Changing a nanobody at its interface with a DUF6973 protein

The starting design is a nanobody of 115 residues, modelled against helices and neighbouring loops of a DUF6973 domain-containing protein from Flavobacteriaceae. Every structure and binding outcome described here is computed, and none is measured.

Target sequence: MSHPLFIVPTIRATKDCIRISADNYGRLHHENGPANAFRHALWNYLIAKRCFRIRHDKDSVLQWAEKITDWHEHAFPNTELAKTMDFHNNAVGRLVFRENPEKTESEIIELLKSMTLVSVKIDSNTKLASLKTQFIHILDQ

Starting nanobody: QLQLVESGGGLVQAGGSMRLSCAASRNTNGLNTGWHRQAPGKQRELVAKIKRDRTDYADSVKGRFTISRDNTKNTVYLQMNSLKVEDTAVYYCAAWLDGVDLDYWGQGTQVTVSS

This is the structural model for those sequences.
């Protein structure tokens, strides 16, 4: 644990991410659809944003968000396609923070909801290189 | 992927009116959606945009052009009144997000305003 000051903000970001996701999408955010992409992206954004208030360095907070969310994805096994979806959407959330560190929470929620509308359905044959700025999902909702 | 298809372009006399349509393959209400135009030898410029209930216009078209949306048809319209020769251009429908490099473009429709 190389950033003890980041622990409490990370726990709070995680709790808020779950609440905001449920408020906007009900139970759908637990499925492998566009609402799940929203939750993963928001999670990474909020971790980075809240840690940014402590250490005002984008690279440091994004490396921390990646470490925490990668650990989570490895610790809780899923199908290979679902893992691919989750890692991808986590990375999109970090990109959104890098490009939008000063947006308000309300503005970010609206941006991520708009990205959810245009999420791309994938399968095992889908090439992800052209989708770096887009959410992806397995099941339409 | 989101698809955008323009229609309604053509030839019109100065002072006339024309309406452009942009049909989207899915709901774009959360995105910026609007029209850019490019005249020969000039850079593409934003003409009008709509995001939810908010509209914005280029100074050169304010009071003459009106953008609107029909969410039941996933279609955005540009009503162009009091047309001038300088409005001659290819008009492109676009949808985009502020804050993420993600944009979608139609094929373009020619508008020609004759004197």
């Amino acid at each position: 644990m190389s950033h003890p000051l980041f622990i409490v903000p990370t726990i709070r970001a995680t709790k808020d991410c779950i609440r905001i996701s449920a408020d906007n999408y009900g139970r759908l955010h637990h499925e492998n659809g566009p609402a799940n992409a929203f939750r993963h992206a928001l999670w990474n954004y909020l971790i980075a944003k809240r840690c940014f208030r402590i250490r005002h360095d984008k690279d440091s907070v994004l490396q921390w968000a990646e470490k925490i969310t990668d650990w989570h994805e490895h610790a809780f096994p899923n199908t290979e396609l679902a893992k691919t979806m989750d890692f991808h959407n986590n990375a999109v959330g970090r990109l959104v923070f890098r490009e939008n560190p000063e947006k308000t929470e309300s503005e970010i929620i609206e941006l991520l909801k708009s990205m959810t509308l245009v999420s791309v359905k994938i399968d095992s044959n889908t090439k992800l290189a052209s989708l770096k700025t887009q959410f992806i999902h397995i099941l339409d909702q | 992927q989101l698809q955008l298809v323009e229609s309604g372009g053509g030839l019109v006399q100065a002072g006339g009116s024309m309406r452009l349509s942009c049909a989207a393959s899915r709901n774009t209400n959360g995105l910026n959606t609007g029209w850019h135009r490019q005249a020969p030898g000039k850079q593409r410029e934003l003409v009008a945009k709509i995001k939810r209930d908010r509209t914005d216009y280029a100074d050169s078209v304010k009071g003459r052009f009106t953008i609107s949306r029909d969410n039941t048809k996933n279609t955005v319209y540009l009503q162009m009144n009091s047309l001038k020769v300088e409005d001659t251009a290819v008009y492109y429908c676009a949808a985009w997000l502020d804050g993420v490099d993600l944009d979608y473009w139609g094929q373009g429709t020619q508008v020609t305003v004759s004197s």

Residues are numbered sequentially along each chain, without an antibody numbering scheme. Much of the interface comes from the binder's third binding loop, CDR3. Its Leu97 rests on target Leu111, its Val100 on target Leu111 and Met115, and its Leu102 on target Gln134. Between these side chains, the backbones of Gly99 and Asp101 form hydrogen bonds to target Asn100 and Thr133, respectively.

In CDR1, Arg26 and Leu31 lie against target Val118, and the Gly30 backbone hydrogen bonds to target Ser114. Arg52 in CDR2 forms a salt bridge with target Glu110, and Gln1 in the framework hydrogen bonds to target Gln134. Every change below is made in the binder. Each mutant is built on the best design so far, called the reference, and compared with it.

In the computational screen, Gly99Leu is predicted to weaken binding. The backbone hydrogen bond to target Asn100 survives, and the new side chain reaches target Lys103 and Leu111, so the contacts alone do not explain the loss. Glycine can adopt backbone angles that are costly for other residues, and CDR3 may rely on that freedom here. The starting design remains the reference.

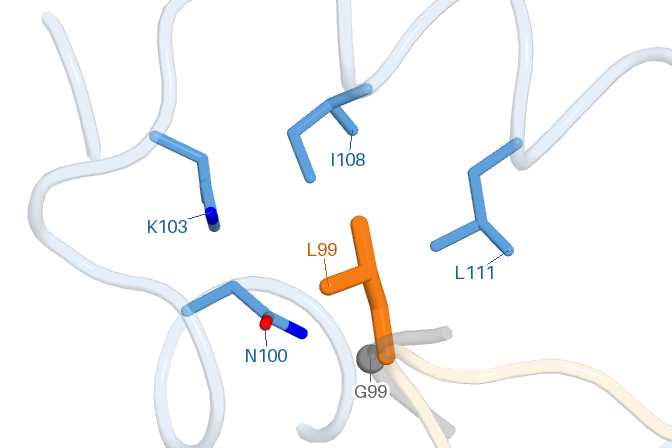
Gly99Leu beside target Asn100, Lys103 and Leu111, with the old side chain in gray, the new one in orange and target residues in blue. Dashes in these pictures mark polar contacts in a single prediction; only those that persist from model to model count as bonds in the text.

With Leu97Asp, the binder is predicted to hold the target far less firmly. Leucine lies against target Leu111, one nonpolar side chain on another, whereas the mutant cannot be placed on the target with confidence. Aspartate is shorter and charged, and it probably gains nothing on this surface to repay the cost of shedding its water. The change is dropped.

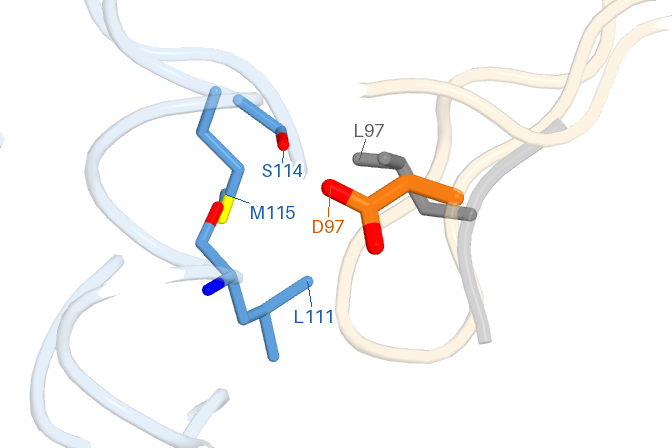
Leu97Asp laid onto the reference pose, near target Leu111, Ser114 and Met115.

As a result of Asn32Thr and Val100Ile, predicted affinity decreases. Binder position 32 has no steady contact with the target before or after. Ile100 keeps valine's contact with target Met115 but trades Leu111 for Leu95 and Thr133. Elsewhere, binder Leu97 moves from target Leu111 to Ser114, and binder Lys51 gains a hydrogen bond to that serine, while Gln1 and Gly30 lose their hydrogen bonds to the target. This rearrangement may be the cost, but neither change can be singled out, and the pair is set aside.

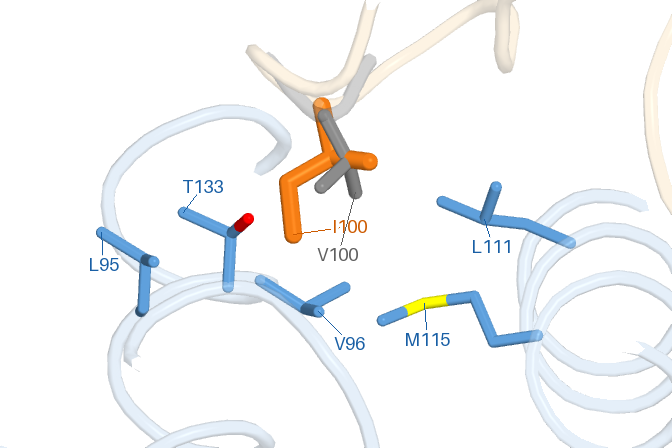
Val100Ile among target Leu95, Val96, Leu111, Met115 and Thr133.

The Gly30Ser and Val100Asp changes severely compromise computed affinity for the target. In the reference, Gly30 bonds through its backbone to target Ser114, and Val100 covers target Leu111 and Met115. The mutant has no reliable pose. A carboxylate facing those nonpolar residues is a plausible cause, although losing glycine's flexibility in CDR1 could also contribute. The reference stands.

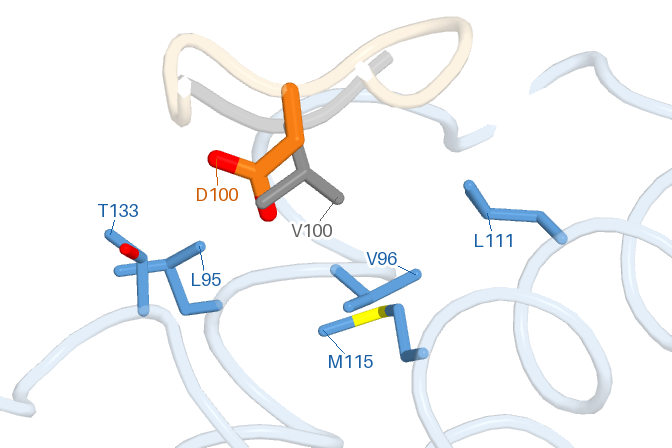
Val100Asp laid onto the reference pose, facing target Leu95, Leu111 and Met115.

Swapping in Gly99Val is expected to leave the nanobody a much weaker binder. Where glycine gives a backbone hydrogen bond to target Asn100, valine gives no dependable model of the complex. Valine branches at the first carbon of its side chain and restricts the backbone more than leucine does, which may be why it is so poorly tolerated in this loop. Glycine stays.

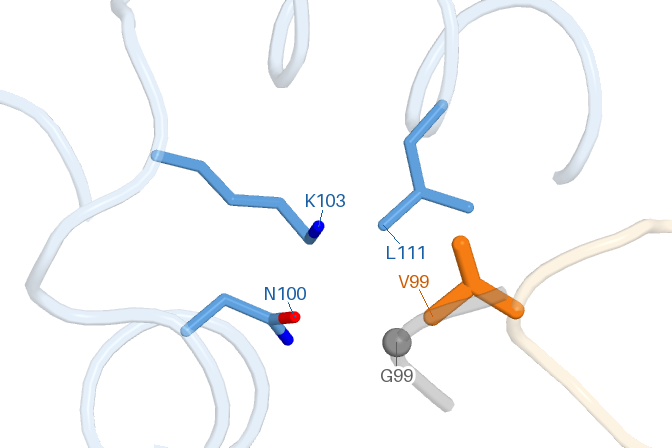
Gly99Val with target Asn100, Lys103 and Leu111.

The mutant carrying Leu102Lys and Tyr104Ser is predicted to bind far less tightly than the reference. Leu102 normally leans on target Gln134, while Tyr104 only grazes target Val118 and Gln134. With both replaced, the binder's placement becomes uncertain. A flexible, charged lysine and a small serine probably make a poorer packing surface than a leucine and an aromatic ring, though their separate effects are unknown. Neither is kept.

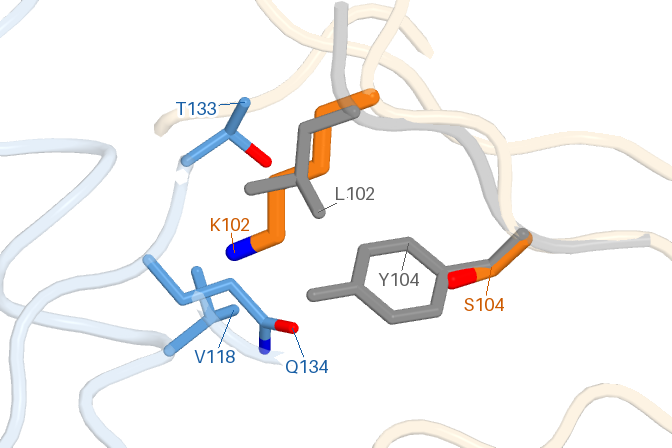
Leu102Lys and Tyr104Ser overlaid on the reference pose, near target Val118, Thr133 and Gln134.

In the screen, Leu97Asn together with Tyr104Gly is predicted to weaken binding greatly. The changes remove the leucine that meets target Leu111 and the ring that brushes target Val118 and Gln134, and no convincing complex emerges. Asparagine is close to leucine in size and is uncharged, so polarity alone may be unwelcome at binder position 97. The simultaneous loss of tyrosine keeps that inference tentative, and both changes are discarded.

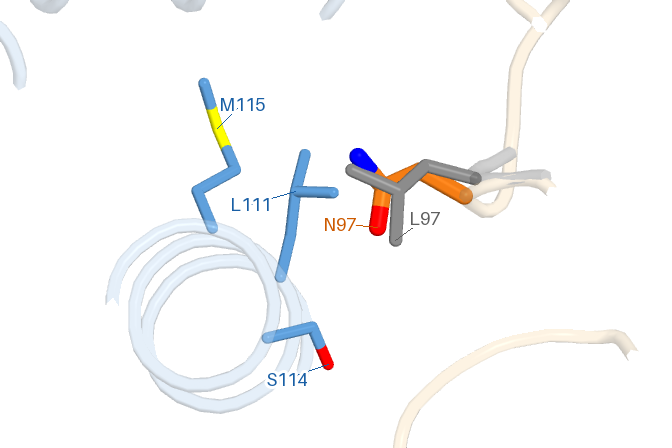
Leu97Asn overlaid on the reference pose, beside target Leu111, Ser114 and Met115.

With Arg26Leu and Leu102Tyr, the modelled binder holds the target much less firmly. Arg26 lies on target Val118 in the reference and Leu102 on target Gln134, but the mutant's pose is too uncertain to assign new contacts. Tyrosine may be too bulky for the space that leucine fills, or the shorter side chain at position 26 may fail to replace arginine's reach. The reference is unchanged.

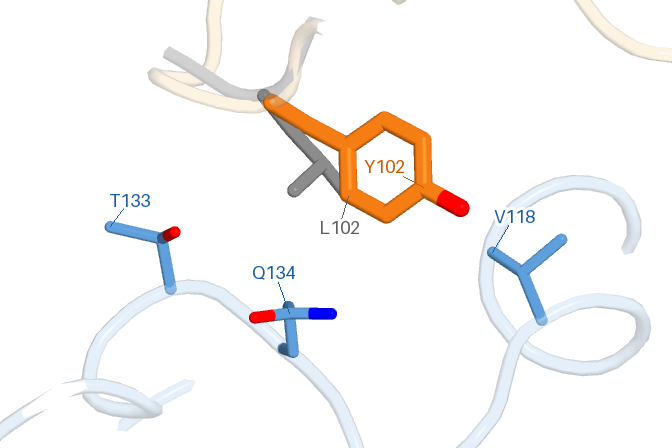
Leu102Tyr with target Val118, Thr133 and Gln134.

As a result of Gly30Leu and Asn32Ser, computed affinity falls. Leu30 settles against target Lys113 and Ser114 in place of glycine's backbone hydrogen bond to Ser114, and Ser32, like the asparagine, has no steady partner. Binder Arg26 gains a hydrogen bond to the backbone of target Leu117, and binder Leu97 picks up target Ser114. However, Gln1 loses its bond to target Gln134, and Val100 comes off target Leu111. The new contacts apparently do not make up for those displaced, and the pair is dropped.

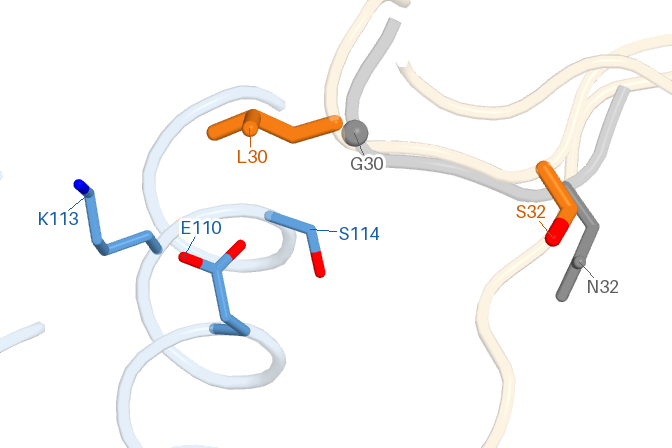
Gly30Leu and Asn32Ser near target Glu110, Lys113 and Ser114.

The Arg52Gly and Leu97Arg changes sharply compromise predicted affinity. They take away both the arginine paired with target Glu110 and the leucine resting on target Leu111, leaving no trustworthy pose. Either could matter, but aspartate, asparagine and arginine at binder position 97 have now all accompanied large losses, which suggests a need for a nonpolar side chain there. Neither change is carried forward.

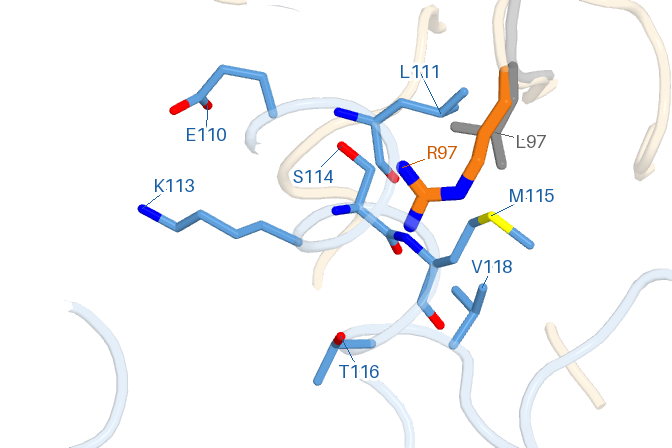
Leu97Arg laid onto the reference pose, among target Glu110, Leu111, Ser114 and Met115.

Swapping in Asp103Ser is expected to make the nanobody a stronger binder. Neither aspartate nor serine touches the target steadily, so direct contacts do not explain the gain. Removing a negative charge might alter the preferred shape of CDR3 or its longer-range electrostatics. This mutant becomes the reference, and in its model binder Val100 also reaches target Thr133, while binder Lys51 forms a salt bridge with target Glu110.

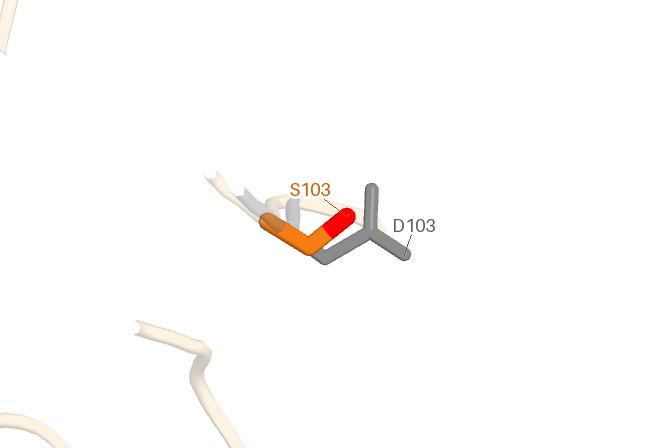
Asp103Ser, with no target residue close enough to be drawn.

The mutant combining Gly99Leu and Val100Ile is predicted to bind about as tightly as the reference. Leu99 retains the backbone bond to target Asn100 and adds contact with target Lys103 and Leu111. Ile100 leaves target Leu111 for Leu95 and Val96 while keeping Met115 and Thr133, and the binder's Lys51 salt bridge disappears. Since Gly99Leu alone is unfavorable in the starting design, isoleucine may be offsetting its cost, although the background also differs. The reference stays as it is.

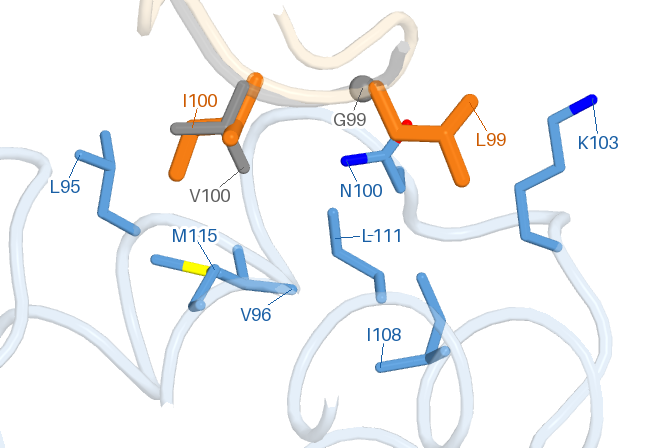
Val100Ile and Gly99Leu with target Leu95, Val96, Asn100, Lys103, Leu111 and Met115.

In the screen, Val100Ile together with Asp101Lys is predicted to strengthen binding. Isoleucine, one carbon larger than valine, again exchanges target Leu111 for Leu95 and stays on Met115 and Thr133. Lys101 preserves the hydrogen bond to target Thr133, which uses the binder's backbone and so can survive a reversal of side-chain charge. The salt bridge from binder Lys51 to target Glu110 is lost. Better filling of the nonpolar patch, a less negative CDR3, or both could account for the gain. Both changes join Asp103Ser in the new reference.

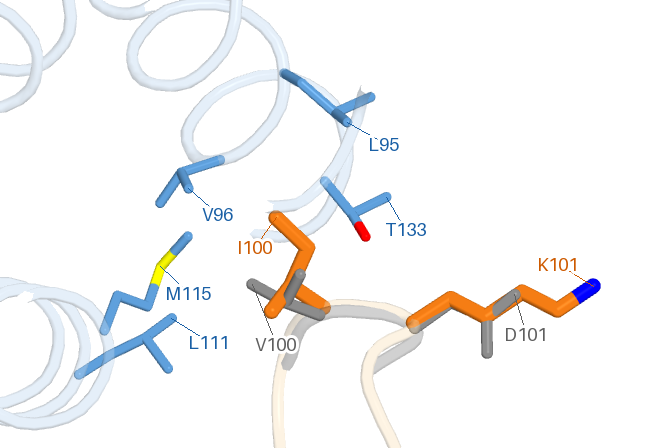
Val100Ile and Asp101Lys beside target Leu95, Leu111, Met115 and Thr133.

With Gly99Leu added to this reference, the binder is predicted to hold the target less firmly. The backbone still bonds to target Asn100, and the leucine adds a contact with target Leu111. As in the starting design, extra contact brings no benefit, which supports the idea that a side chain here strains the loop. Gly99 is retained.

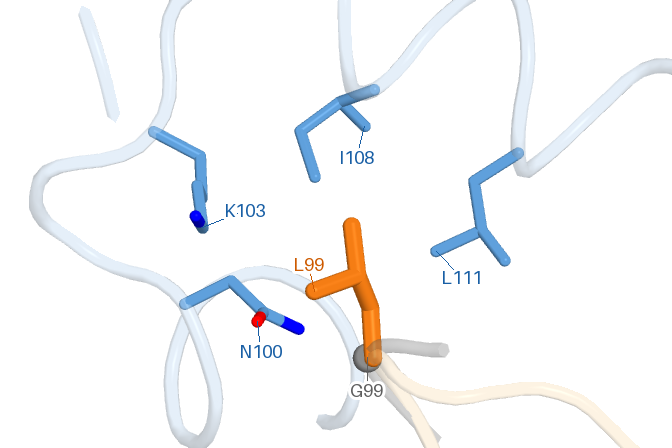
Gly99Leu near target Asn100, Lys103, Ile108 and Leu111.

As a result of Asp98Ile and Tyr104Thr, modelled affinity decreases. Binder residue 98 only skims target Leu111, whether it is aspartate or isoleucine. Tyr104 hydrogen bonds to target Gln134 in the current reference, whereas threonine, with its hydroxyl much closer to the backbone, makes no steady contact. Binder Gln1 also loses its bond to Gln134 and rests on target Val120 instead. Letting go of Gln134 is a likely cause, though Ile98 may contribute, and neither change is kept.

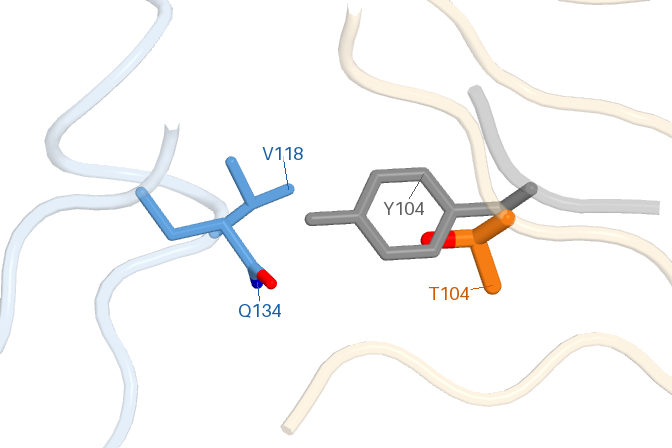
Tyr104Thr with target Val118 and Gln134.

Swapping in Ile100Ser is expected to leave a far weaker binder. Isoleucine spans target Leu95, Met115 and Thr133, and with serine the model finds no reliable way to seat the nanobody. This single change gives the clearest evidence that binder position 100 needs nonpolar bulk, since serine adds no charge and is too small to be a likely source of clashes. Isoleucine stays.

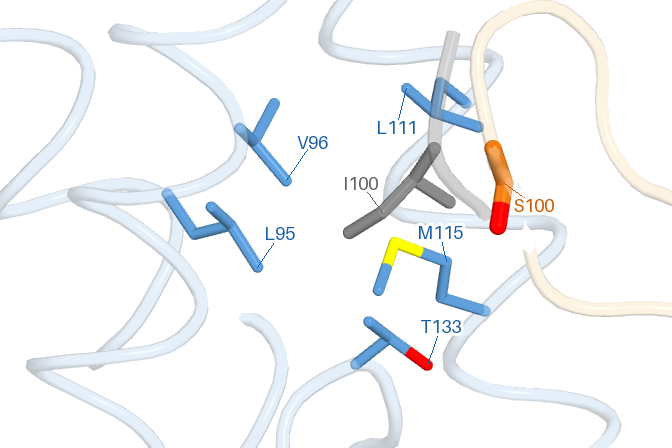
Ile100Ser overlaid on the reference pose, facing target Leu95, Met115 and Thr133.

The mutant with Leu31Phe and Arg52Tyr is predicted to bind more tightly than the reference. Phe31 keeps leucine's contact with target Val118 and extends to Ser114, while Tyr52 gives up the salt bridge and only brushes target Glu110. CDR1 also adjusts: Asn27 comes to rest on target Leu117, and the backbone hydrogen bond to target Ser114 passes from Gly30 to Asn29. The broad phenyl ring may cover this helical surface better, although the two changes are not tested apart. The salt bridge appears dispensable in this setting, and both changes are kept.

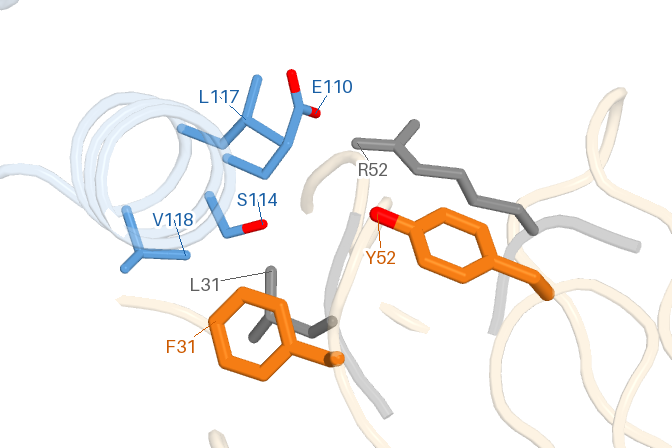
Leu31Phe and Arg52Tyr with target Glu110, Ser114, Leu117 and Val118.

This last mutant is the best design overall. It carries Leu31Phe, Arg52Tyr, Val100Ile, Asp101Lys and Asp103Ser, has a confidently modelled interface, and is predicted to bind far better than the starting design.

Final nanobody: QLQLVESGGGLVQAGGSMRLSCAASRNTNGFNTGWHRQAPGKQRELVAKIKYDRTDYADSVKGRFTISRDNTKNTVYLQMNSLKVEDTAVYYCAAWLDGIKLSYWGQGTQVTVSS

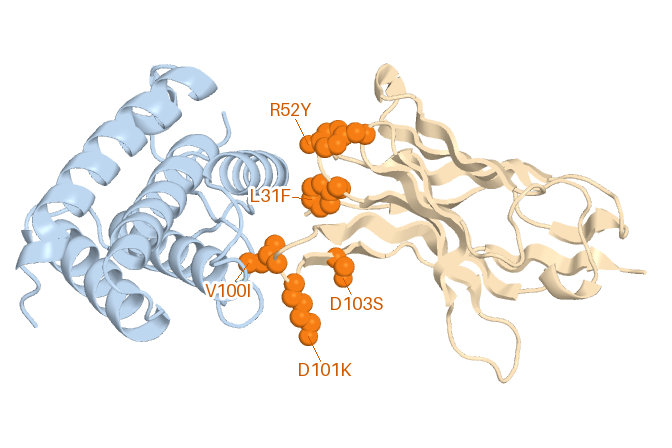
The whole final complex, with the target in pale blue, the binder in pale orange and the side chains that differ from the start as orange spheres.

Against this target, the predictions favor a CDR3 that lays nonpolar side chains on the patch around target Leu111 and Met115. That means leucine at binder position 97 and isoleucine or valine at 100, with isoleucine doing best alongside Lys101. Backbone hydrogen bonds from binder positions 99 and 101 to target Asn100 and Thr133 flank this packing. Glycine is preferred at 99, and serine over aspartate at 103, even without a steady contact there.

Around that core, the predictions favor keeping binder Gln1, Leu102 and Tyr104 gathered on target Gln134, with binder Leu2, Phe31 and Tyr104 covering target Val118 and the CDR1 backbone bonded to target Ser114. Phe31 is supported as a pair with Tyr52, and a salt bridge to target Glu110 seems optional. The changes to avoid are polar or charged residues at binder positions 97 and 100, and leucine or valine at 99. Replacing Gly30 or Leu102, or shrinking Tyr104, also looks unfavorable, though that evidence comes only from paired changes.